Designing a minibinder against a Clostridia nucleotidyltransferase domain

The target was a polymerase beta nucleotidyltransferase domain-containing protein from Clostridia.

Target sequence: MDIQSLCQKLSPVFESYGVSCCYLFGSRAGENYYHDSDIDLAVVFDNYSPEKHNLNLEIEIQDTVSEILAPLEVDLLFLQKAPIYLRFTVIKNGKVIYCSNEDFRTDFEDITIRDYLDFKPVLDMYYREMAEELIEKNGGRI

Starting binder sequence: MSEEEKIKIAEELVKELVEEIKEADDEEAEILIEQLGALLVLLEERQGKDDERYQKILQYVKDNLSRKHLFKFRKKFFFIRFLAKSN

Every structure and every effect on binding described here was computed rather than measured.

1. Adding p.Leu42Phe to the binder was predicted to make binding little different. On binder helix 2, leucine and phenylalanine both lay against target Ala131 and Ile135, so although the binder shifted, the larger ring found no new partner. The starting design remained the baseline.

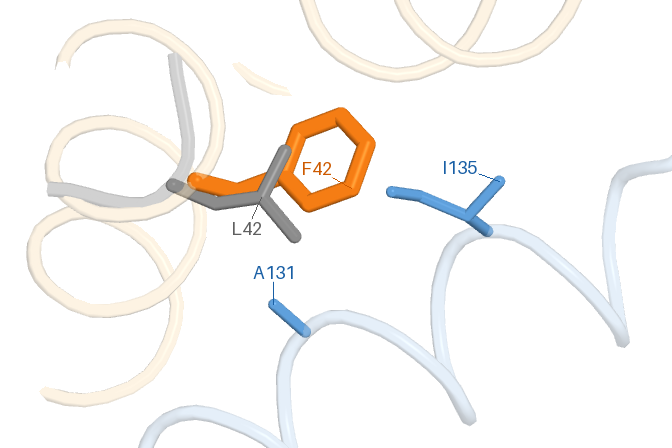
The site of p.Leu42Phe, with the old side chain gray, the new one orange, and target Ala131 and Ile135 blue. In every panel, a dashed line is a polar contact in that particular model; only those that persist from model to model count as bonds in the text.

2. With p.Glu34Lys + p.Ala38Gln + p.Leu42Pro, predicted binding weakened sharply. The original helix 2 residues had covered target Tyr127, Met130, Ala131 and Ile135, with binder Glu34 hydrogen-bonding to the tyrosine. The variant could not be placed reliably and was discarded. Proline may have disrupted the helix, but its effect was not isolated.

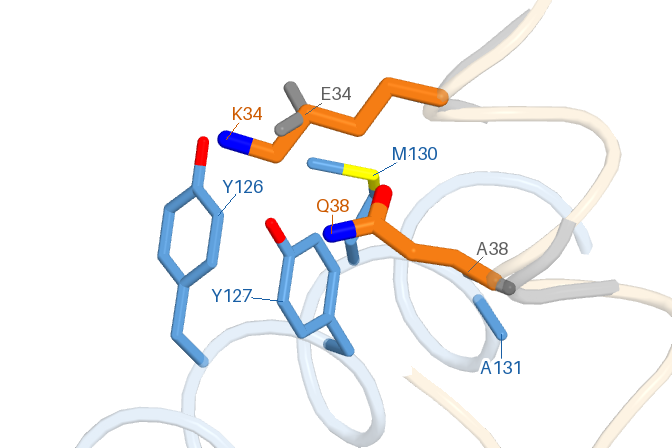
The p.Glu34Lys + p.Ala38Gln substitutions, overlaid on the earlier pose, with target Tyr127 and Met130.

3. Once the binder acquired p.Phe82Asp, the complex was expected to be more stable. On helix 4, phenylalanine had rested against target Phe88 and Tyr116, whereas aspartate only grazed target Lys120. An acid near a lysine may have helped, but the contacts did not clearly explain the gain. This variant became the baseline.

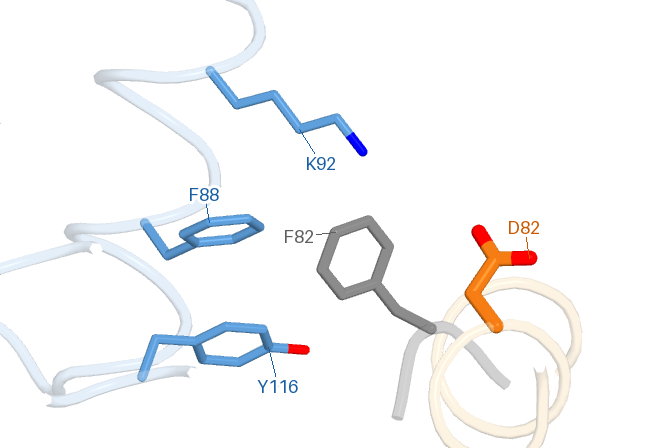
The site of p.Phe82Asp, with target Phe88, Lys92 and Tyr116.

4. It seemed that p.Ile80Gln left predicted affinity lower. Isoleucine on helix 4 had leaned on target Tyr127, while the polar glutamine found no lasting partner. The binder shifted, and its Glu45 lost a salt bridge to target Arg128, suggesting that the tyrosine contact had helped position it. The baseline stood.

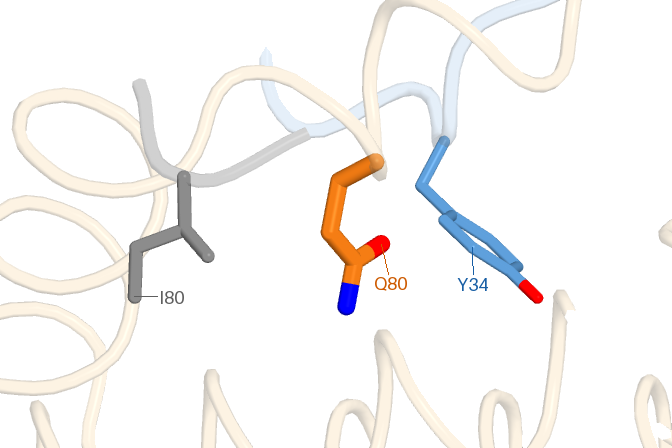
The site of p.Ile80Gln, with target Tyr34.

5. The p.Phe71Lys variant was predicted to bind about as well as the baseline. Phenylalanine on helix 4 had touched target Tyr34 and His35, and lysine made no persistent contact, so that aromatic packing appeared dispensable. The substitution was not kept.

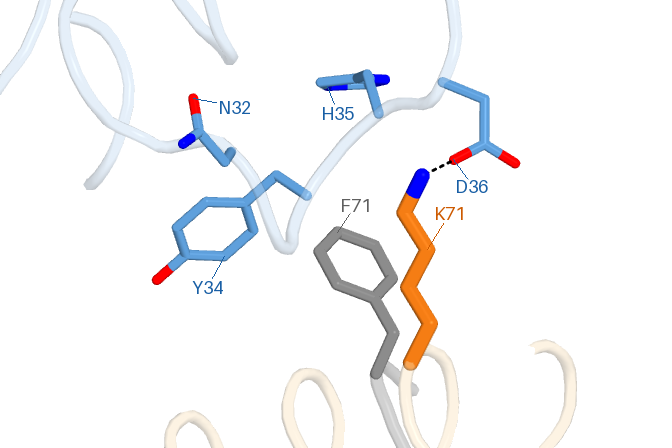
The site of p.Phe71Lys, with target Tyr34 and His35.

6. Adding p.Glu12Met + p.Phe71Lys + p.Lys75Ile was predicted to make binding much tighter. On helix 1, Met12 lay against target Arg141, which glutamate had only brushed. Binder position 71 traded aromatic packing for salt bridges to target Asp38, Asp40 and Asp75. Binder Ile75 replaced an unengaged lysine and nestled against target Tyr85, Leu86 and Thr89. Since p.Phe71Lys alone had been neutral, this new packing may have steered it toward the acids. All three substitutions entered the baseline.

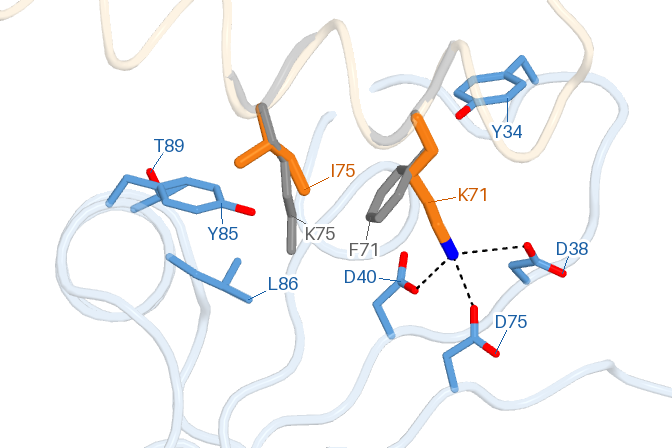
The sites of p.Phe71Lys + p.Lys75Ile, with target Asp38, Asp40, Asp75, Tyr85, Leu86 and Thr89.

7. With p.Leu42Phe on this baseline, modelled binding weakened. The ring again met the same target residues as leucine, Ala131 and Ile135. Elsewhere, two newly gained links disappeared: binder Glu30's hydrogen bond to target Tyr85 and binder Arg67's salt bridge to target Asp38. The cost was perhaps indirect, and leucine stayed.

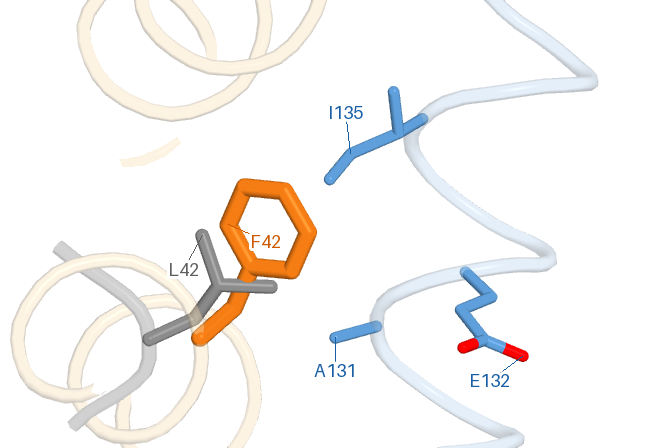
The site of p.Leu42Phe, with target Ala131, Glu132 and Ile135.

8. Once the binder acquired p.Ile80Lys, the complex was expected to be less stable. Like glutamine in round 4, lysine gave up isoleucine's contact with target Tyr127, again suggesting that packing on this ring mattered. Binder Phe77 reached the ring instead, apparently without compensating. The baseline was unchanged.

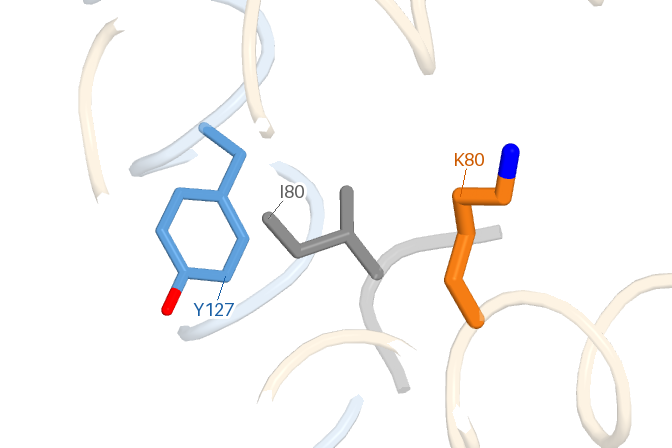
The site of p.Ile80Lys, with target Tyr127.

9. It seemed that p.Arg67His + p.Leu83Tyr + p.Ala84Arg, all on helix 4, left computed affinity far lower. Binder His67 lost arginine's salt bridges to target Asp36, Asp38 and Glu73. Binder Leu83 had fitted among target Tyr116, Lys120, Leu123, Asp124 and Tyr127, but tyrosine, perhaps too bulky, retained only the lysine. Position 84 stayed peripheral. The individual costs could not be separated, and the set was dropped.

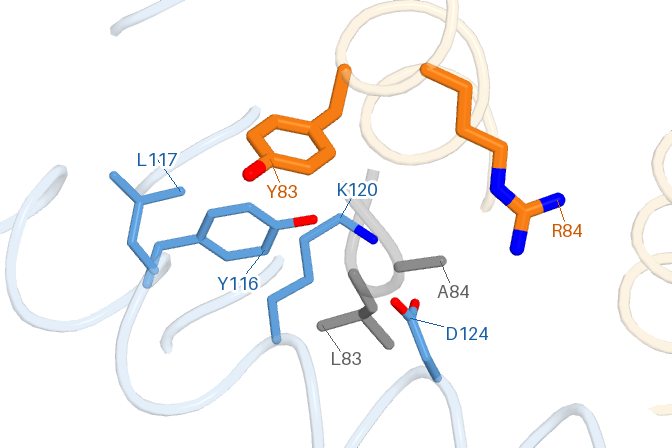
The sites of p.Leu83Tyr + p.Ala84Arg, with target Tyr116, Lys120 and Asp124.

10. The p.Lys6Met + p.Glu45Trp + p.Ile75Phe variant was predicted to bind far less avidly than the baseline. Methionine preserved lysine's contact with target Ile135, but tryptophan forfeited the salt bridge to target Arg128. Binder Phe75 left target Tyr85, Leu86 and Thr89 for target Phe25 and Gly26, possibly because a ring fitted isoleucine's niche poorly. None was retained.

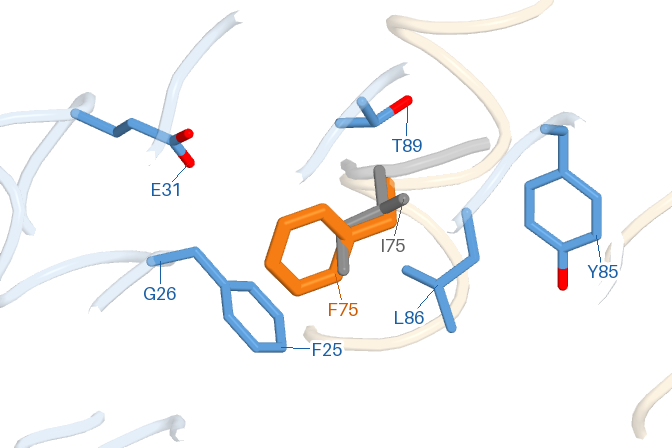
The site of p.Ile75Phe, with target Phe25, Gly26, Tyr85, Leu86 and Thr89.

11. Adding p.Glu16Val + p.Lys71Gly + p.Ile75Glu was expected to make binding much weaker. No dependable bound arrangement emerged. The substitutions removed the side chains bridging to target Arg141 and the aspartate cluster, and put a charge where isoleucine had met a largely nonpolar patch. Any of these could have contributed, and the baseline held.

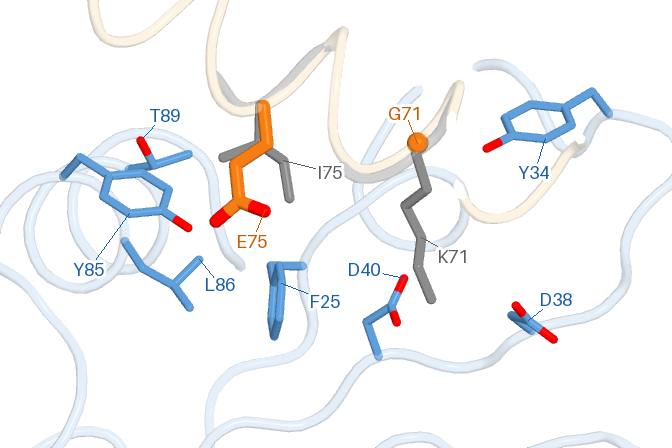
The p.Lys71Gly + p.Ile75Glu substitutions, overlaid on the earlier pose, with target Asp38, Asp40, Tyr85 and Leu86.

12. With p.Glu30Asn + p.Ala38Ile + p.Ser86Ala, predicted binding weakened greatly. On helix 2, Asn30 lost the hydrogen bond to target Tyr85, while Ile38 added target Ala131 to alanine's partners, Tyr127 and Met130. Binder loop position 86 remained marginal. Binder Ala10 and Leu13 lifted off target Ile135, hinting that the added bulk displaced helix 1. The set was discarded.

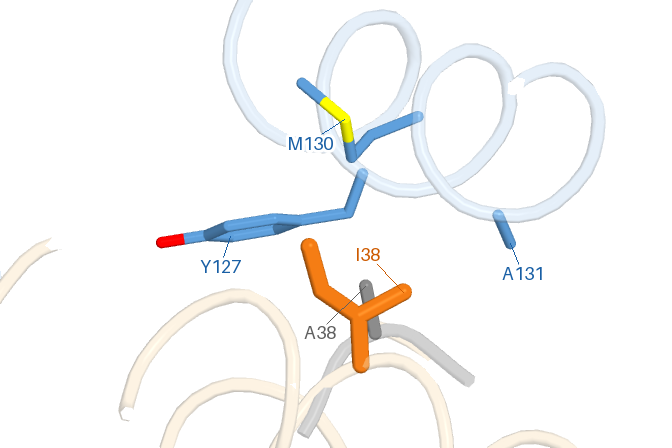
The site of p.Ala38Ile, with target Tyr127, Met130 and Ala131.

13. Once the binder acquired p.Ala38Arg, the modelled complex was less stable. Arginine kept alanine's contacts, reached target Ala131 and hydrogen-bonded to the backbone of target Tyr127. Yet binder Ala10 and Leu13 again left target Ile135, suggesting that a large residue here gained local contacts at the expense of neighboring packing. Alanine stayed.

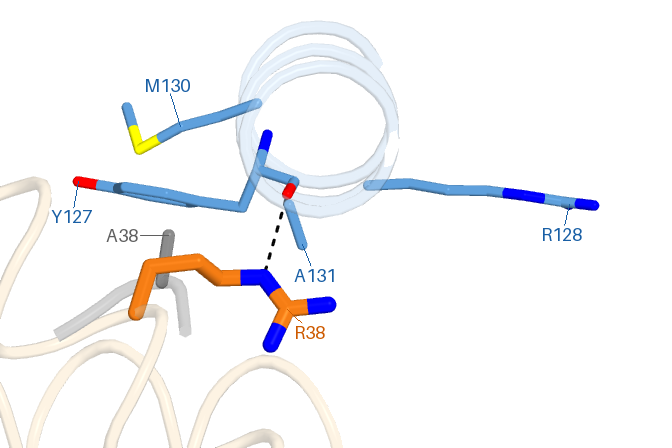
The site of p.Ala38Arg, with target Tyr127, Arg128, Met130 and Ala131.

14. It seemed that p.Leu42Phe + p.Phe78Ser + p.Ile80Gln left predicted affinity higher. Binder Phe42 kept target Ile135 but lost Ala131. On helix 4, Ser78 replaced an unengaged ring and hydrogen-bonded to target Asn93, and Gln80 this time preserved the contact with target Tyr127. Binder Asp82 also settled against target Phe88 and Lys92. Neither p.Leu42Phe nor p.Ile80Gln had helped alone on earlier occasions, so the gain plausibly depended on the serine or the combination. All three joined the baseline.

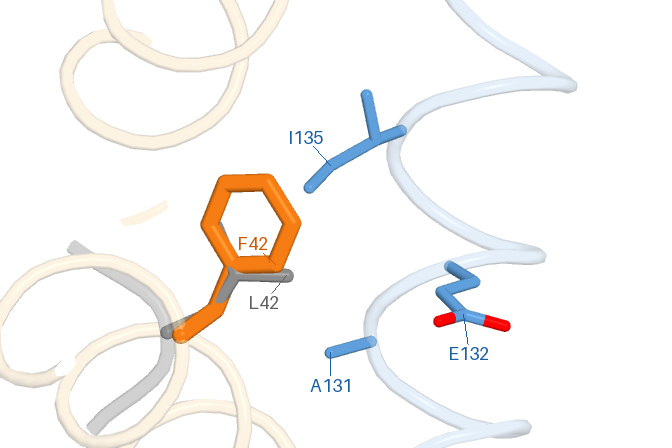
The site of p.Leu42Phe, with target Ala131, Glu132 and Ile135.

15. The p.Ile9Asn + p.Leu83Glu + p.Lys85Glu variant was predicted to bind far less avidly than the baseline. On helix 1, Ile9 had covered target Ile135, Asn138, Gly139 and Ile142, a surface asparagine scarcely reached. Binder Glu83 abandoned leucine's pocket for target Asn32, and binder Glu85 lost a backbone hydrogen bond to target Lys120. The binder shifted, plausibly for want of nonpolar anchors, and the variant was dropped.

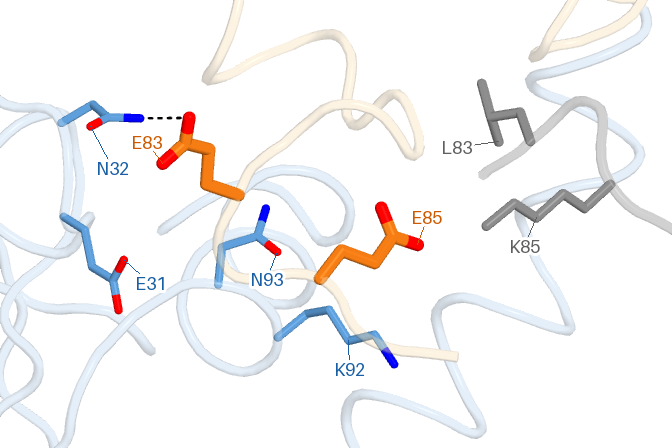
The sites of p.Leu83Glu + p.Lys85Glu, with target Glu31, Asn32, Lys92 and Asn93.

16. Adding p.Ile9Glu + p.Arg67His + p.Leu83Ile was expected to leave binding about the same. Binder Glu9 kept most of isoleucine's packing and hydrogen-bonded to the backbone of target Gly139. Binder His67 lost the salt bridge to target Asp36, while binder Ile83 filled leucine's pocket. This suggested that p.Arg67His alone had not caused the large loss in round 9, although the backgrounds differed. The baseline stood.

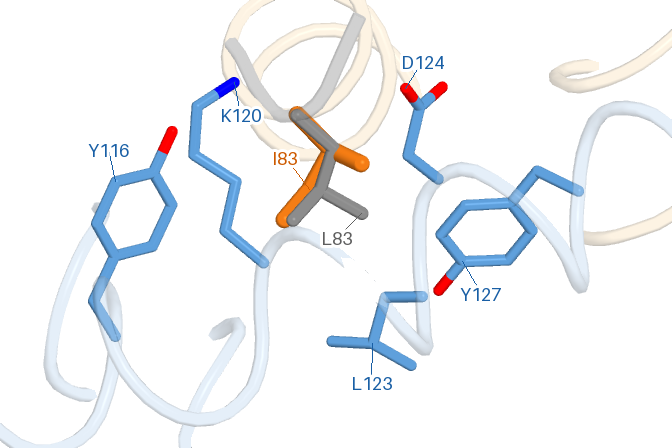
The site of p.Leu83Ile, with target Tyr116, Lys120, Leu123, Asp124 and Tyr127.

The best design came from round 14 and carried p.Glu12Met + p.Leu42Phe + p.Phe71Lys + p.Lys75Ile + p.Phe78Ser + p.Ile80Gln + p.Phe82Asp. It was predicted to bind far better than the starting binder, through a confidently modelled interface.

Final binder sequence: MSEEEKIKIAEMLVKELVEEIKEADDEEAEILIEQLGALLVFLEERQGKDDERYQKILQYVKDNLSRKHLKKFRIKFSFQRDLAKSN

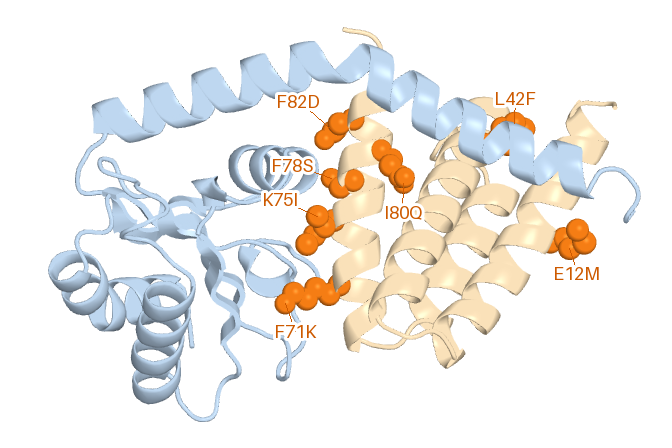
The whole final complex, with the target pale blue, the binder pale orange and the substituted side chains as orange spheres.

Overall, the predictions favored close, mostly nonpolar packing along the target helix from Tyr127 to Ile135, supplied by binder positions 9, 10, 13, 39 and 42, with a small alanine at 38. On binder helix 4, they favored isoleucine at 75, leucine or isoleucine at 83, and a side chain at 80 that stayed against target Tyr127.

Around this core, the favored design paired binder Lys71 with the target's aspartate cluster, and binder Glu45, Ser78 and Asp82 with target Arg128, Asn93 and Lys92, respectively. The predictions argued against bulk at binder position 38 and lysine at 80. Less certainly, because they appeared only in combinations, proline at 42 and aromatic or acidic residues at 75 and 83 were also disfavored.